# Substitutions in a minibinder against a TfoX/Sxy family protein

The target is a TfoX/Sxy family protein from Pseudomonadota, possibly a single domain of it. The binder is a helical miniprotein of 65 residues.

Target sequence: MSAFNDYLHEVFQSLGPIQIRPMFGGYGVFHQGLMFALIADENLYLKTSPASRGLFEAEGLQPFVYTLGRRPIKMGYFQAPATIYEDSDEALYWGRLAYQAALENTPARSNGRQRKNEVQLEQLGTRT

Starting binder: DLKYVLKMFAKAKSPEGLVAALMEVSPPYGEGALKFLKKRRKKESNKELKEALKEVIKKIEKQLQ

Here is the predicted structure of the unmutated complex.
């Protein structure tokens, strides 16, 4: 529906196909069946992990805050860097970090997560 | 799938975790989740988590209207 939402398909072409689905108060953004980002008020937030959070904080990016009742809750999603809209390599880099965070959140394979993280970290380290 | 949603709710040990699981409850197939969360809230001893469960239950109840 939103032109911003439609534009994200182009922004993340380098990552691969995405799906955008309605959720509570906005949209979820999915890649390979995992939610790696969310949209609130036409602002994009990328999922973070303990390993990646510092990278977002170093850029001055802020967490998404969800209000549950009267309680503001800082979620593990941070503002997407503006560079992703201008540079497909940046969209790939930050998108892969977010997708890796979504993989770490998957409940089905806690033992496999350690090996996945090691492999994904090596791939992300090349930035090509 | 309801099984994955219930697993996410069951493993949530913080208000953030409960909200993350709530984001997965769409469309309005939350009756099973609602039953589970009401039962969990009754047994929950952590005040902060108990209050967060109350609010998540309210969100799902509104969705099911």
């Amino acid at each position: 529906m939103s032109a911003f939402n439609d534009y994200l398909h182009e922004v993340f072409q380098s990552l691969g196909p995405i799906q955008i689905r309605p959720m509570f108060g906005g949209y979820g953004v999915f890649h390979q069946g995992l939610m790696f980002a969310l949209i609130a008020d036409e602002n994009l937030y990328l999922k973070t992990s303990p390993a990646s959070r510092g990278l977002f904080e170093a850029e001055g990016l802020q967490p998404f805050v969800y209000t549950l009742g009267r309680r503001p809750i800082k979620m593990g999603y941070f503002q997407a860097p503006a560079t992703i809209y201008e540079d497909s390599d940046e969209a790939l880099y930050w998108g892969r970090l977010a997708y890796q965070a979504a993989l770490e959140n998957t409940p089905a394979r806690s033992n496999g997560r350690q090996r996945k993280n090691e492999v994904q970290l090596e791939q992300l380290g090349t930035r090509t | 799938d309801l099984k994955y949603v219930l697993k996410m709710f069951a493993k949530a040990k913080s208000p953030e975790g409960l909200v993350a699981a709530l984001m997965e409850v769409s469309p309005p197939y939350g009756e099973g989740a609602l039953k589970f969360l009401k039962k969990r809230r009754k047994k929950e001893s952590n005040k902060e988590l108990k209050e967060a469960l109350k609010e998540v239950i309210k969100k799902i109840e509104k969705q099911l209207q």

The site is largely hydrophobic, with Tyr66, Leu68 and Ile73 on the target's strands and Met23, Phe24 and Met75 in its loops. Target Lys47 and Arg71 add positive charge. The starting binder meets this surface with its second and fourth helices.

All structures and binding changes here are computed, and none is measured. Each variant is built on the best design so far, the reference, and compared with it.

## Glutamate 55 to aspartate

After this substitution in helix 4, predicted affinity is about the same, so the reference stands. The shorter side chain still lies against target Leu68 and Gly69 and gains a salt bridge to Arg71. Binder Glu48 loses its own bridge to that arginine, so one pairing may simply replace another.

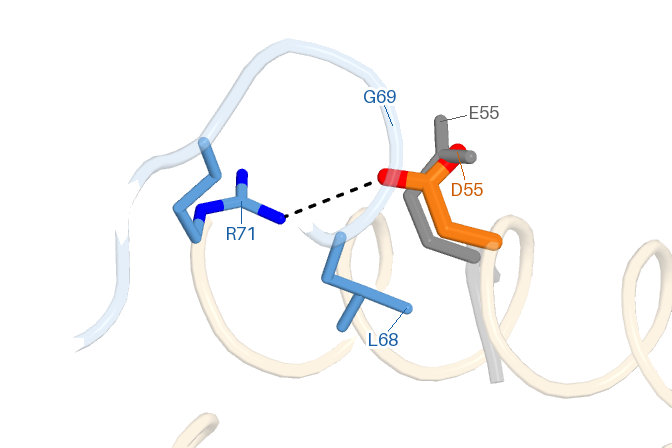
Glutamate 55 (gray) to aspartate (orange), with target Leu68, Gly69 and Arg71 in blue. Each close-up shows one of several predicted models, with close polar atoms joined by dashes; the text counts only contacts that most of the models share.

## Valine 25 to leucine

Once leucine occupies this loop position, affinity is expected to be essentially unchanged, and valine stays. Valine only grazes target Phe24, whereas leucine rests against it and makes a hydrogen bond between the backbones. Binder Pro27 also reaches Phe24. The contacts do not explain why these additions bring no gain.

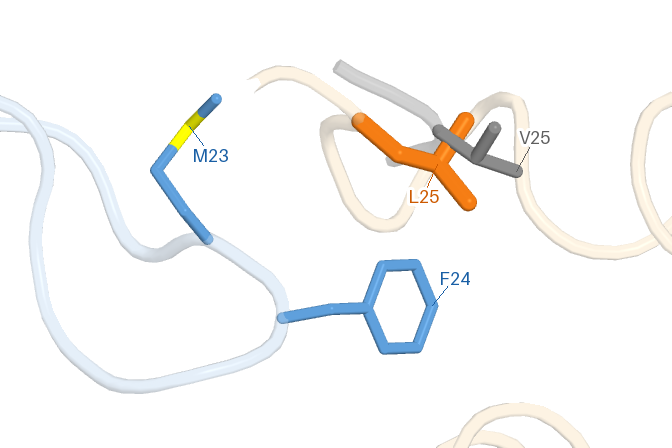
Valine 25 to leucine, beside target Met23 and Phe24.

## Lysine 11 to glutamine

The modelled interface after this helix 1 substitution is plausibly more stable, and the variant becomes the reference. Lysine hardly reaches target Pro107. Glutamine packs against it and hydrogen bonds to the backbone of target Asn105. A neutral amide is a good partner for exposed backbone, which may account for the gain.

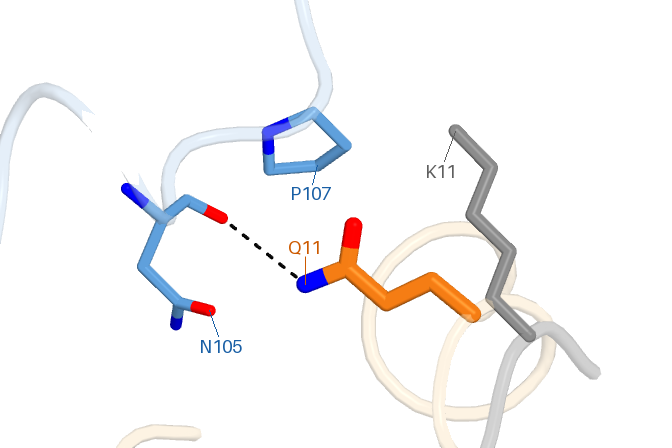
Lysine 11 to glutamine, with target Asn105 and Pro107.

## Methionine 23 to valine and glutamate 55 to proline

This variant's predicted affinity sinks far below the reference. Binder Met23 lies against target Met23 and Tyr66; valine keeps Tyr66 but exchanges the other contact for Met75. Pro55 holds target Leu68 and loses Gly69. Proline lacks the backbone NH a helix needs, and valine is a poorer helix former than methionine, so either could be responsible.

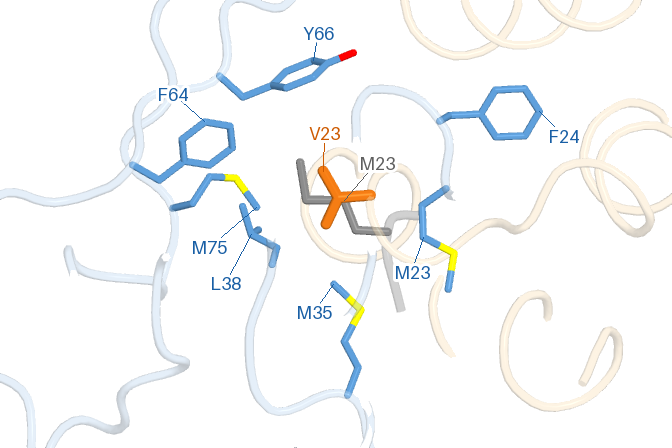
Binder methionine 23 to valine, among target residues including Met23, Tyr66 and Met75.

## Lysine 59 to glutamate

With glutamate at 59, predicted binding goes down, and the variant is set aside. In the reference, this helix 4 lysine leans on target Phe24 and hydrogen bonds to Tyr66. Here glutamate scarcely meets either ring, and binder Met23 also loses Tyr66. Looser contact with the two aromatics is the likely cost in this background.

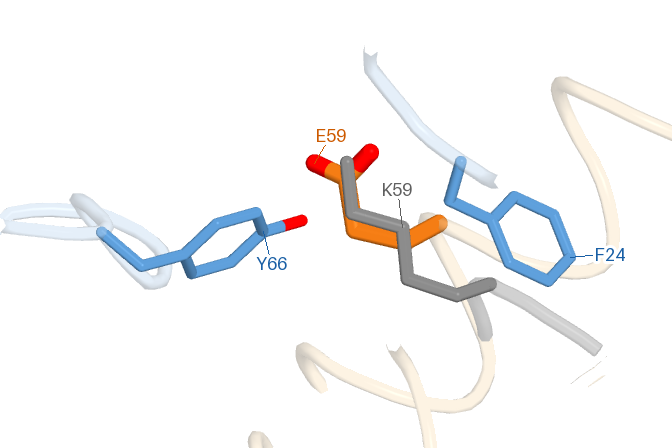
Lysine 59 to glutamate, with target Phe24 and Tyr66.

## Glutamate 48 to arginine

After this charge reversal in helix 4, computed affinity is much lower. Glu48 packs against target Arg71 and forms a salt bridge with it, whereas arginine puts two positive charges close together. Repulsion is the natural reading. The bridge from binder Glu24 to target Lys47 also disappears, suggesting a wider disturbance.

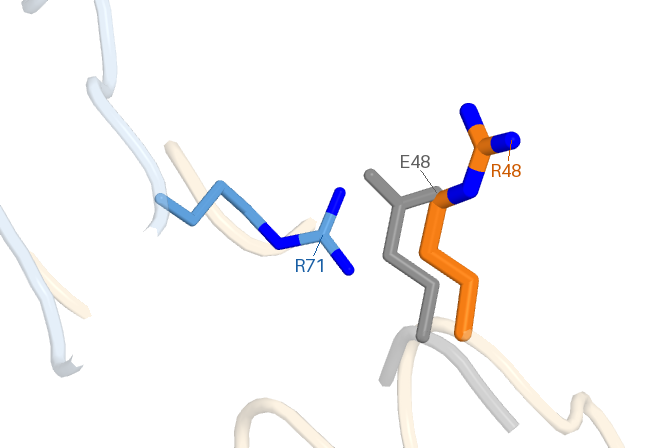
Glutamate 48 to arginine, next to target Arg71.

## Tyrosine 4 to phenylalanine and lysine 59 to alanine

Once both are in the sequence, affinity is predicted to be lower, and neither is kept. Without its hydroxyl, the helix 1 ring stays on target Thr106 but trades Pro107 for Arg109. Alanine is too short to reproduce the lysine's packing on target Phe24 and cannot hydrogen bond to Tyr66. That loss may matter, although the two effects cannot be separated.

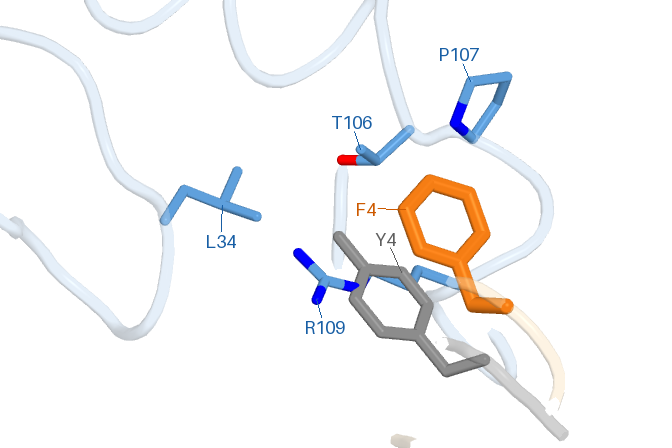
Tyrosine 4 to phenylalanine, with target Leu34, Thr106, Pro107 and Arg109.

## Valine 19 to tyrosine and glutamate 48 to methionine

The modelled interface after this pair is plausibly far less stable, and the binder cannot be placed reliably. In the reference, Val19 on helix 2 nestles among target Tyr66, Leu68 and Met75, where tyrosine may be too large. Methionine at 48 also removes the charge that pairs with target Arg71.

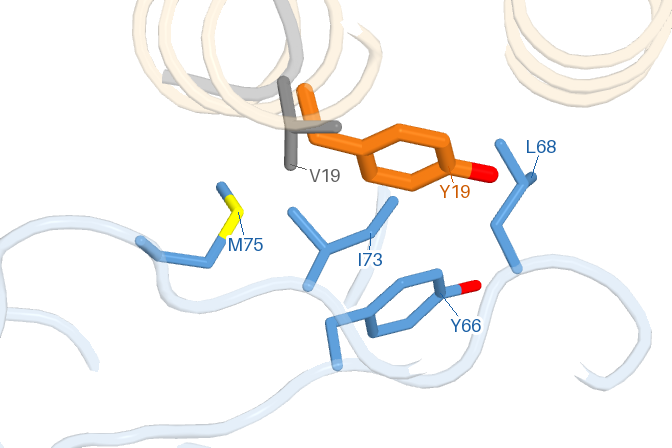
Valine 19 to tyrosine, with target Tyr66, Leu68, Ile73 and Met75.

## Glycine 30 to tyrosine and glycine 32 to glutamate

This variant's predicted affinity rises above the reference, and both substitutions are carried forward with Gln11. Neither helix 3 glycine has a steady contact with the target. Tyr30 now packs against target Phe24, while Glu32 still finds no lasting partner.

Elsewhere, binder Val25 gains a backbone hydrogen bond to Phe24, Leu22 reaches target Tyr66, and Val19 reaches target Ile73. Binder Glu16 lets go of target Met75 and Gly76, and binder Met8 leaves Pro107. The aromatic contact may help, as may stiffening the helix by replacing two glycines, but neither substitution can take the credit alone.

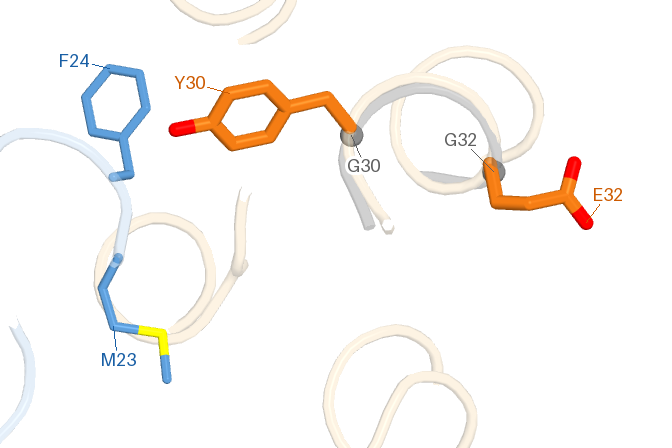
Glycine 30 to tyrosine and glycine 32 to glutamate, with the old binder laid onto the new pose near target Met23 and Phe24.

## Glutamate 24 to aspartate and valine 56 to phenylalanine

With this pair, predicted binding goes down sharply, and no trustworthy pose emerges. In the reference, binder Glu24 bridges to target Lys47, and Val56 sits against target Leu68. Aspartate may fall short of the lysine, or phenylalanine may crowd the leucine, but there are no new contacts to test either idea.

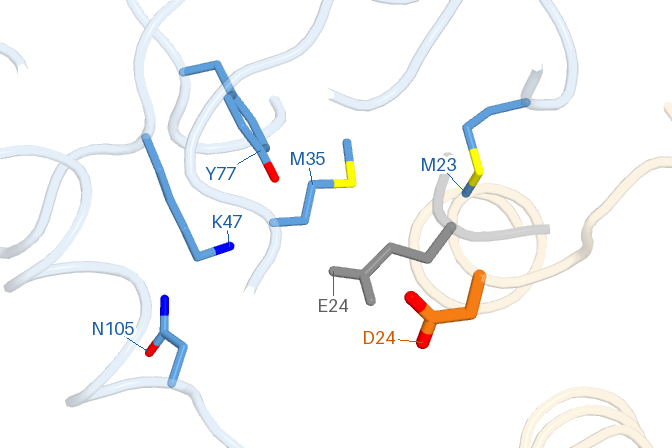
Glutamate 24 to aspartate, with target residues including Met35, Lys47 and Tyr77.

## Lysine 7 to arginine and glutamate 55 to glutamine

After these substitutions, computed affinity is about the same, and the reference is retained. Neither lysine nor arginine at 7 engages the target steadily. Gln55 covers target Leu68 and Gly69 just as glutamate does, suggesting that this packing does not need a charge.

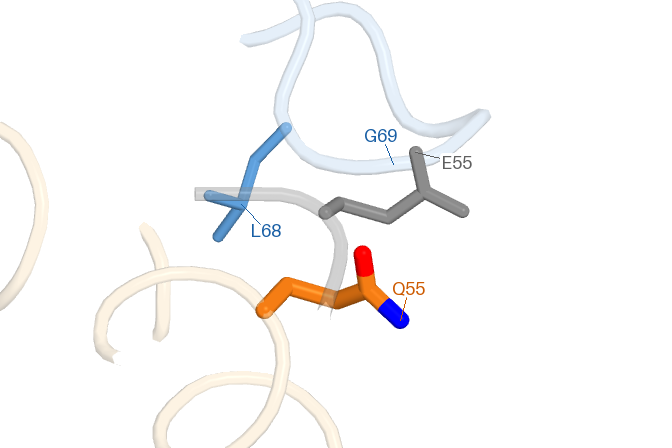
Glutamate 55 to glutamine, beside target Leu68 and Gly69.

## Glutamate 16 to phenylalanine and proline 27 to tyrosine

Once these two aromatics are in, affinity is expected to be far lower. Phe16 on helix 2 extends the glutamate's contact with target Ile73 to Lys74 and Met75. Tyr27 on helix 3, however, gives up the proline's contact with target Pro22. Binder Leu22 and Met23 both lose target Tyr66, and Val25 loses its backbone bond. The added packing apparently cannot offset these losses.

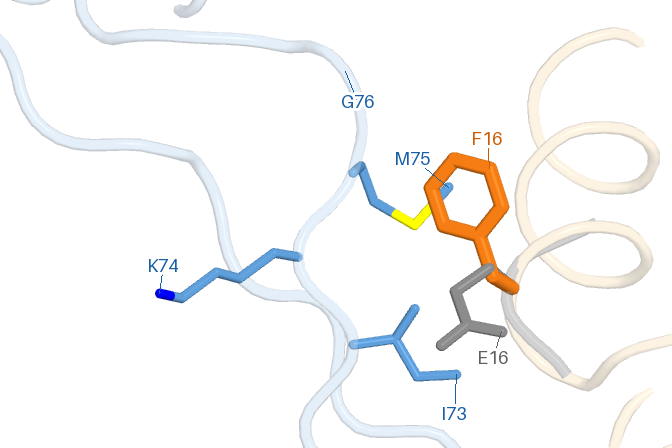
Glutamate 16 to phenylalanine, with target Ile73, Lys74, Met75 and Gly76.

## Valine 19 to tryptophan and valine 25 to glutamate

The interface after this pair is predicted to be much less stable, with no dependable placement of the binder. Val19 in the reference touches target Tyr66, Leu68, Ile73 and Met75, and tryptophan, like tyrosine, may overfill that space. Glu25 also introduces a charge where the binder's loop meets target Phe24, so the cause remains uncertain.

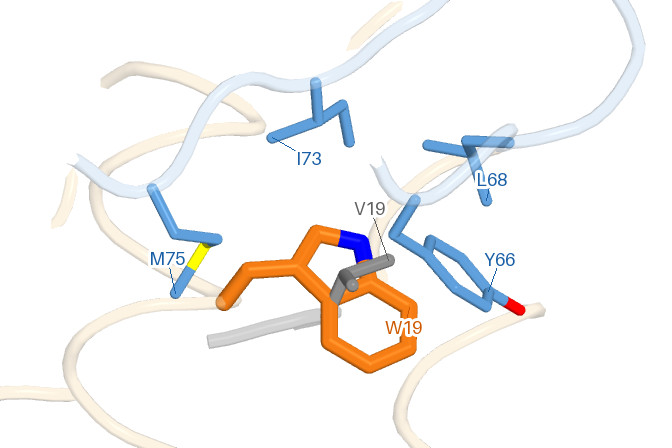
Valine 19 to tryptophan, with target Tyr66, Leu68, Ile73 and Met75.

## Leucine 22 to methionine

This variant's computed affinity falls below the reference. Both side chains pack from helix 2 against target Phe24 and Tyr66. With methionine, though, binder Val25 loses its backbone bond to Phe24, and Pro27 leaves target Pro22. Branched leucine may hold this stretch in position better than flexible methionine.

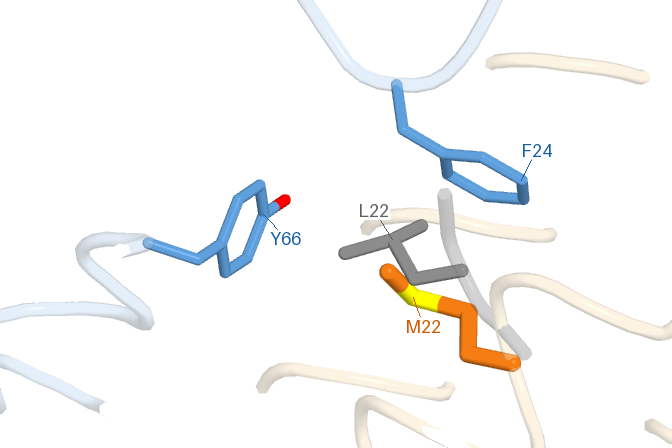
Leucine 22 to methionine, with target Phe24 and Tyr66.

## Glutamate 55 to tryptophan and lysine 59 to histidine

With these helix 4 substitutions, predicted binding drops steeply, and the pose is too uncertain to read. In the reference, Glu55 lies along target Leu68 and Gly69, and Lys59 along target Phe24. Rigid rings may fit poorly where these flexible chains lie, though either substitution could dominate.

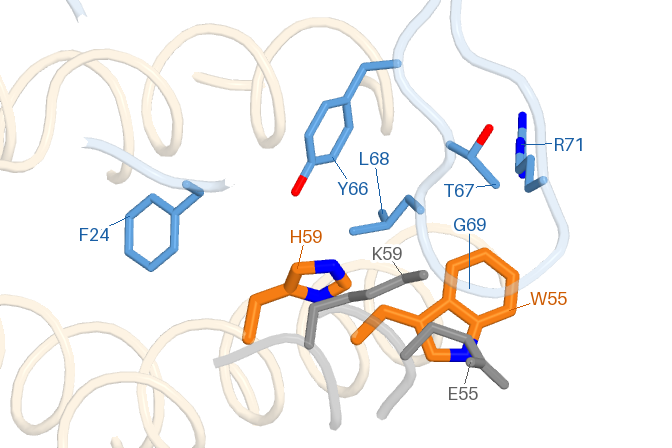
Glutamate 55 to tryptophan and lysine 59 to histidine, with target residues including Phe24, Tyr66, Leu68 and Arg71.

## Valine 25 to isoleucine and proline 27 to isoleucine

After both become isoleucine, modelled affinity is far lower. Ile25 only brushes target Phe24 and lacks valine's backbone hydrogen bond, while Ile27 loses the proline's hold on target Pro22. Since isoleucine is amply hydrophobic, the trouble is more likely the local shape, which proline may help to set.

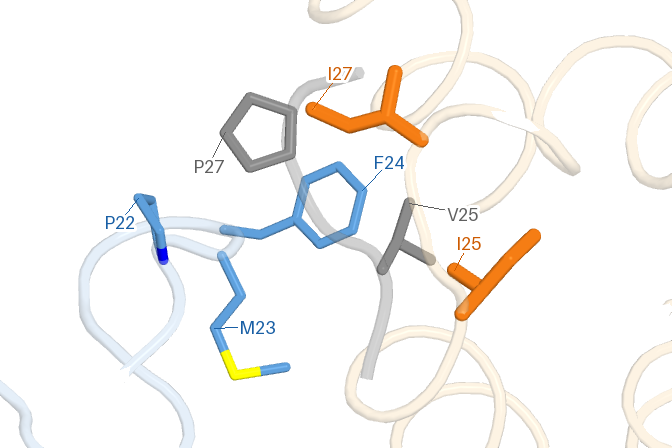
Valine 25 and proline 27 each to isoleucine, with target Pro22, Met23 and Phe24.

## Glutamate 55 to aspartate and lysine 59 to glutamate

Once both are in the sequence, affinity is predicted to be higher, and this variant becomes the reference. Asp55 keeps target Leu68, releases Gly69 and takes over the Arg71 salt bridge from binder Glu48. Glu59 keeps the lysine's packing on target Phe24 and adds a hydrogen bond to Tyr66.

Singly, in earlier backgrounds, Asp55 is predicted to be neutral and Glu59 harmful. They may cooperate, or the arrangement that comes with Tyr30 and Glu32 may let glutamate reach Tyr66. These variants do not distinguish the two explanations.

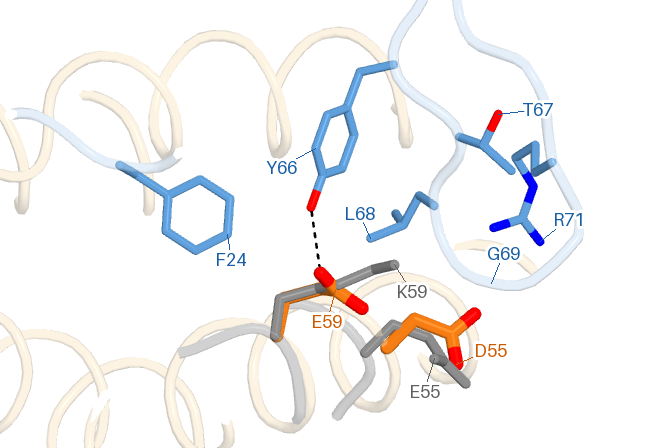
Glutamate 55 to aspartate and lysine 59 to glutamate, with target residues including Phe24, Tyr66, Leu68 and Arg71.

## The resulting design and what the target favors

The best design carries Gln11, Tyr30, Glu32, Asp55 and Glu59. It is predicted to bind far better than the start, and its interface is modelled with confidence.

Final binder: DLKYVLKMFAQAKSPEGLVAALMEVSPPYYEEALKFLKKRRKKESNKELKEALKDVIKEIEKQLQ

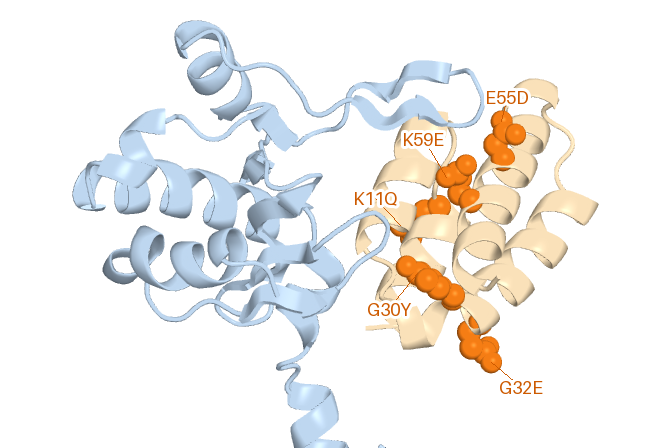
The final complex, with the target pale blue, the binder pale orange and side chains that differ from the start as orange spheres.

The predictions favor a closely fitted hydrophobic center, with binder Val19, Leu22, Met23 and Val56 covering target Phe24, Tyr66, Leu68, Ile73 and Met75. They also favor enclosing Phe24 with an aromatic ring at binder position 30, tried only alongside Glu32, and a backbone hydrogen bond from 25, with Pro27 resting on target Pro22.

Polar positions do best with an acid at 48 or 55 for target Arg71, Glu24 retained for target Lys47, and a side chain at 59 that reaches both Phe24 and Tyr66. Glutamine is preferred to lysine at 11, although its contacts are not among those of the final interface.

The predictions argue against a positive charge at 48 and methionine at 22. On the weaker evidence of paired substitutions, they also discourage large rings at 16, 19, 55 or 56, proline within helix 4, and replacing Pro27.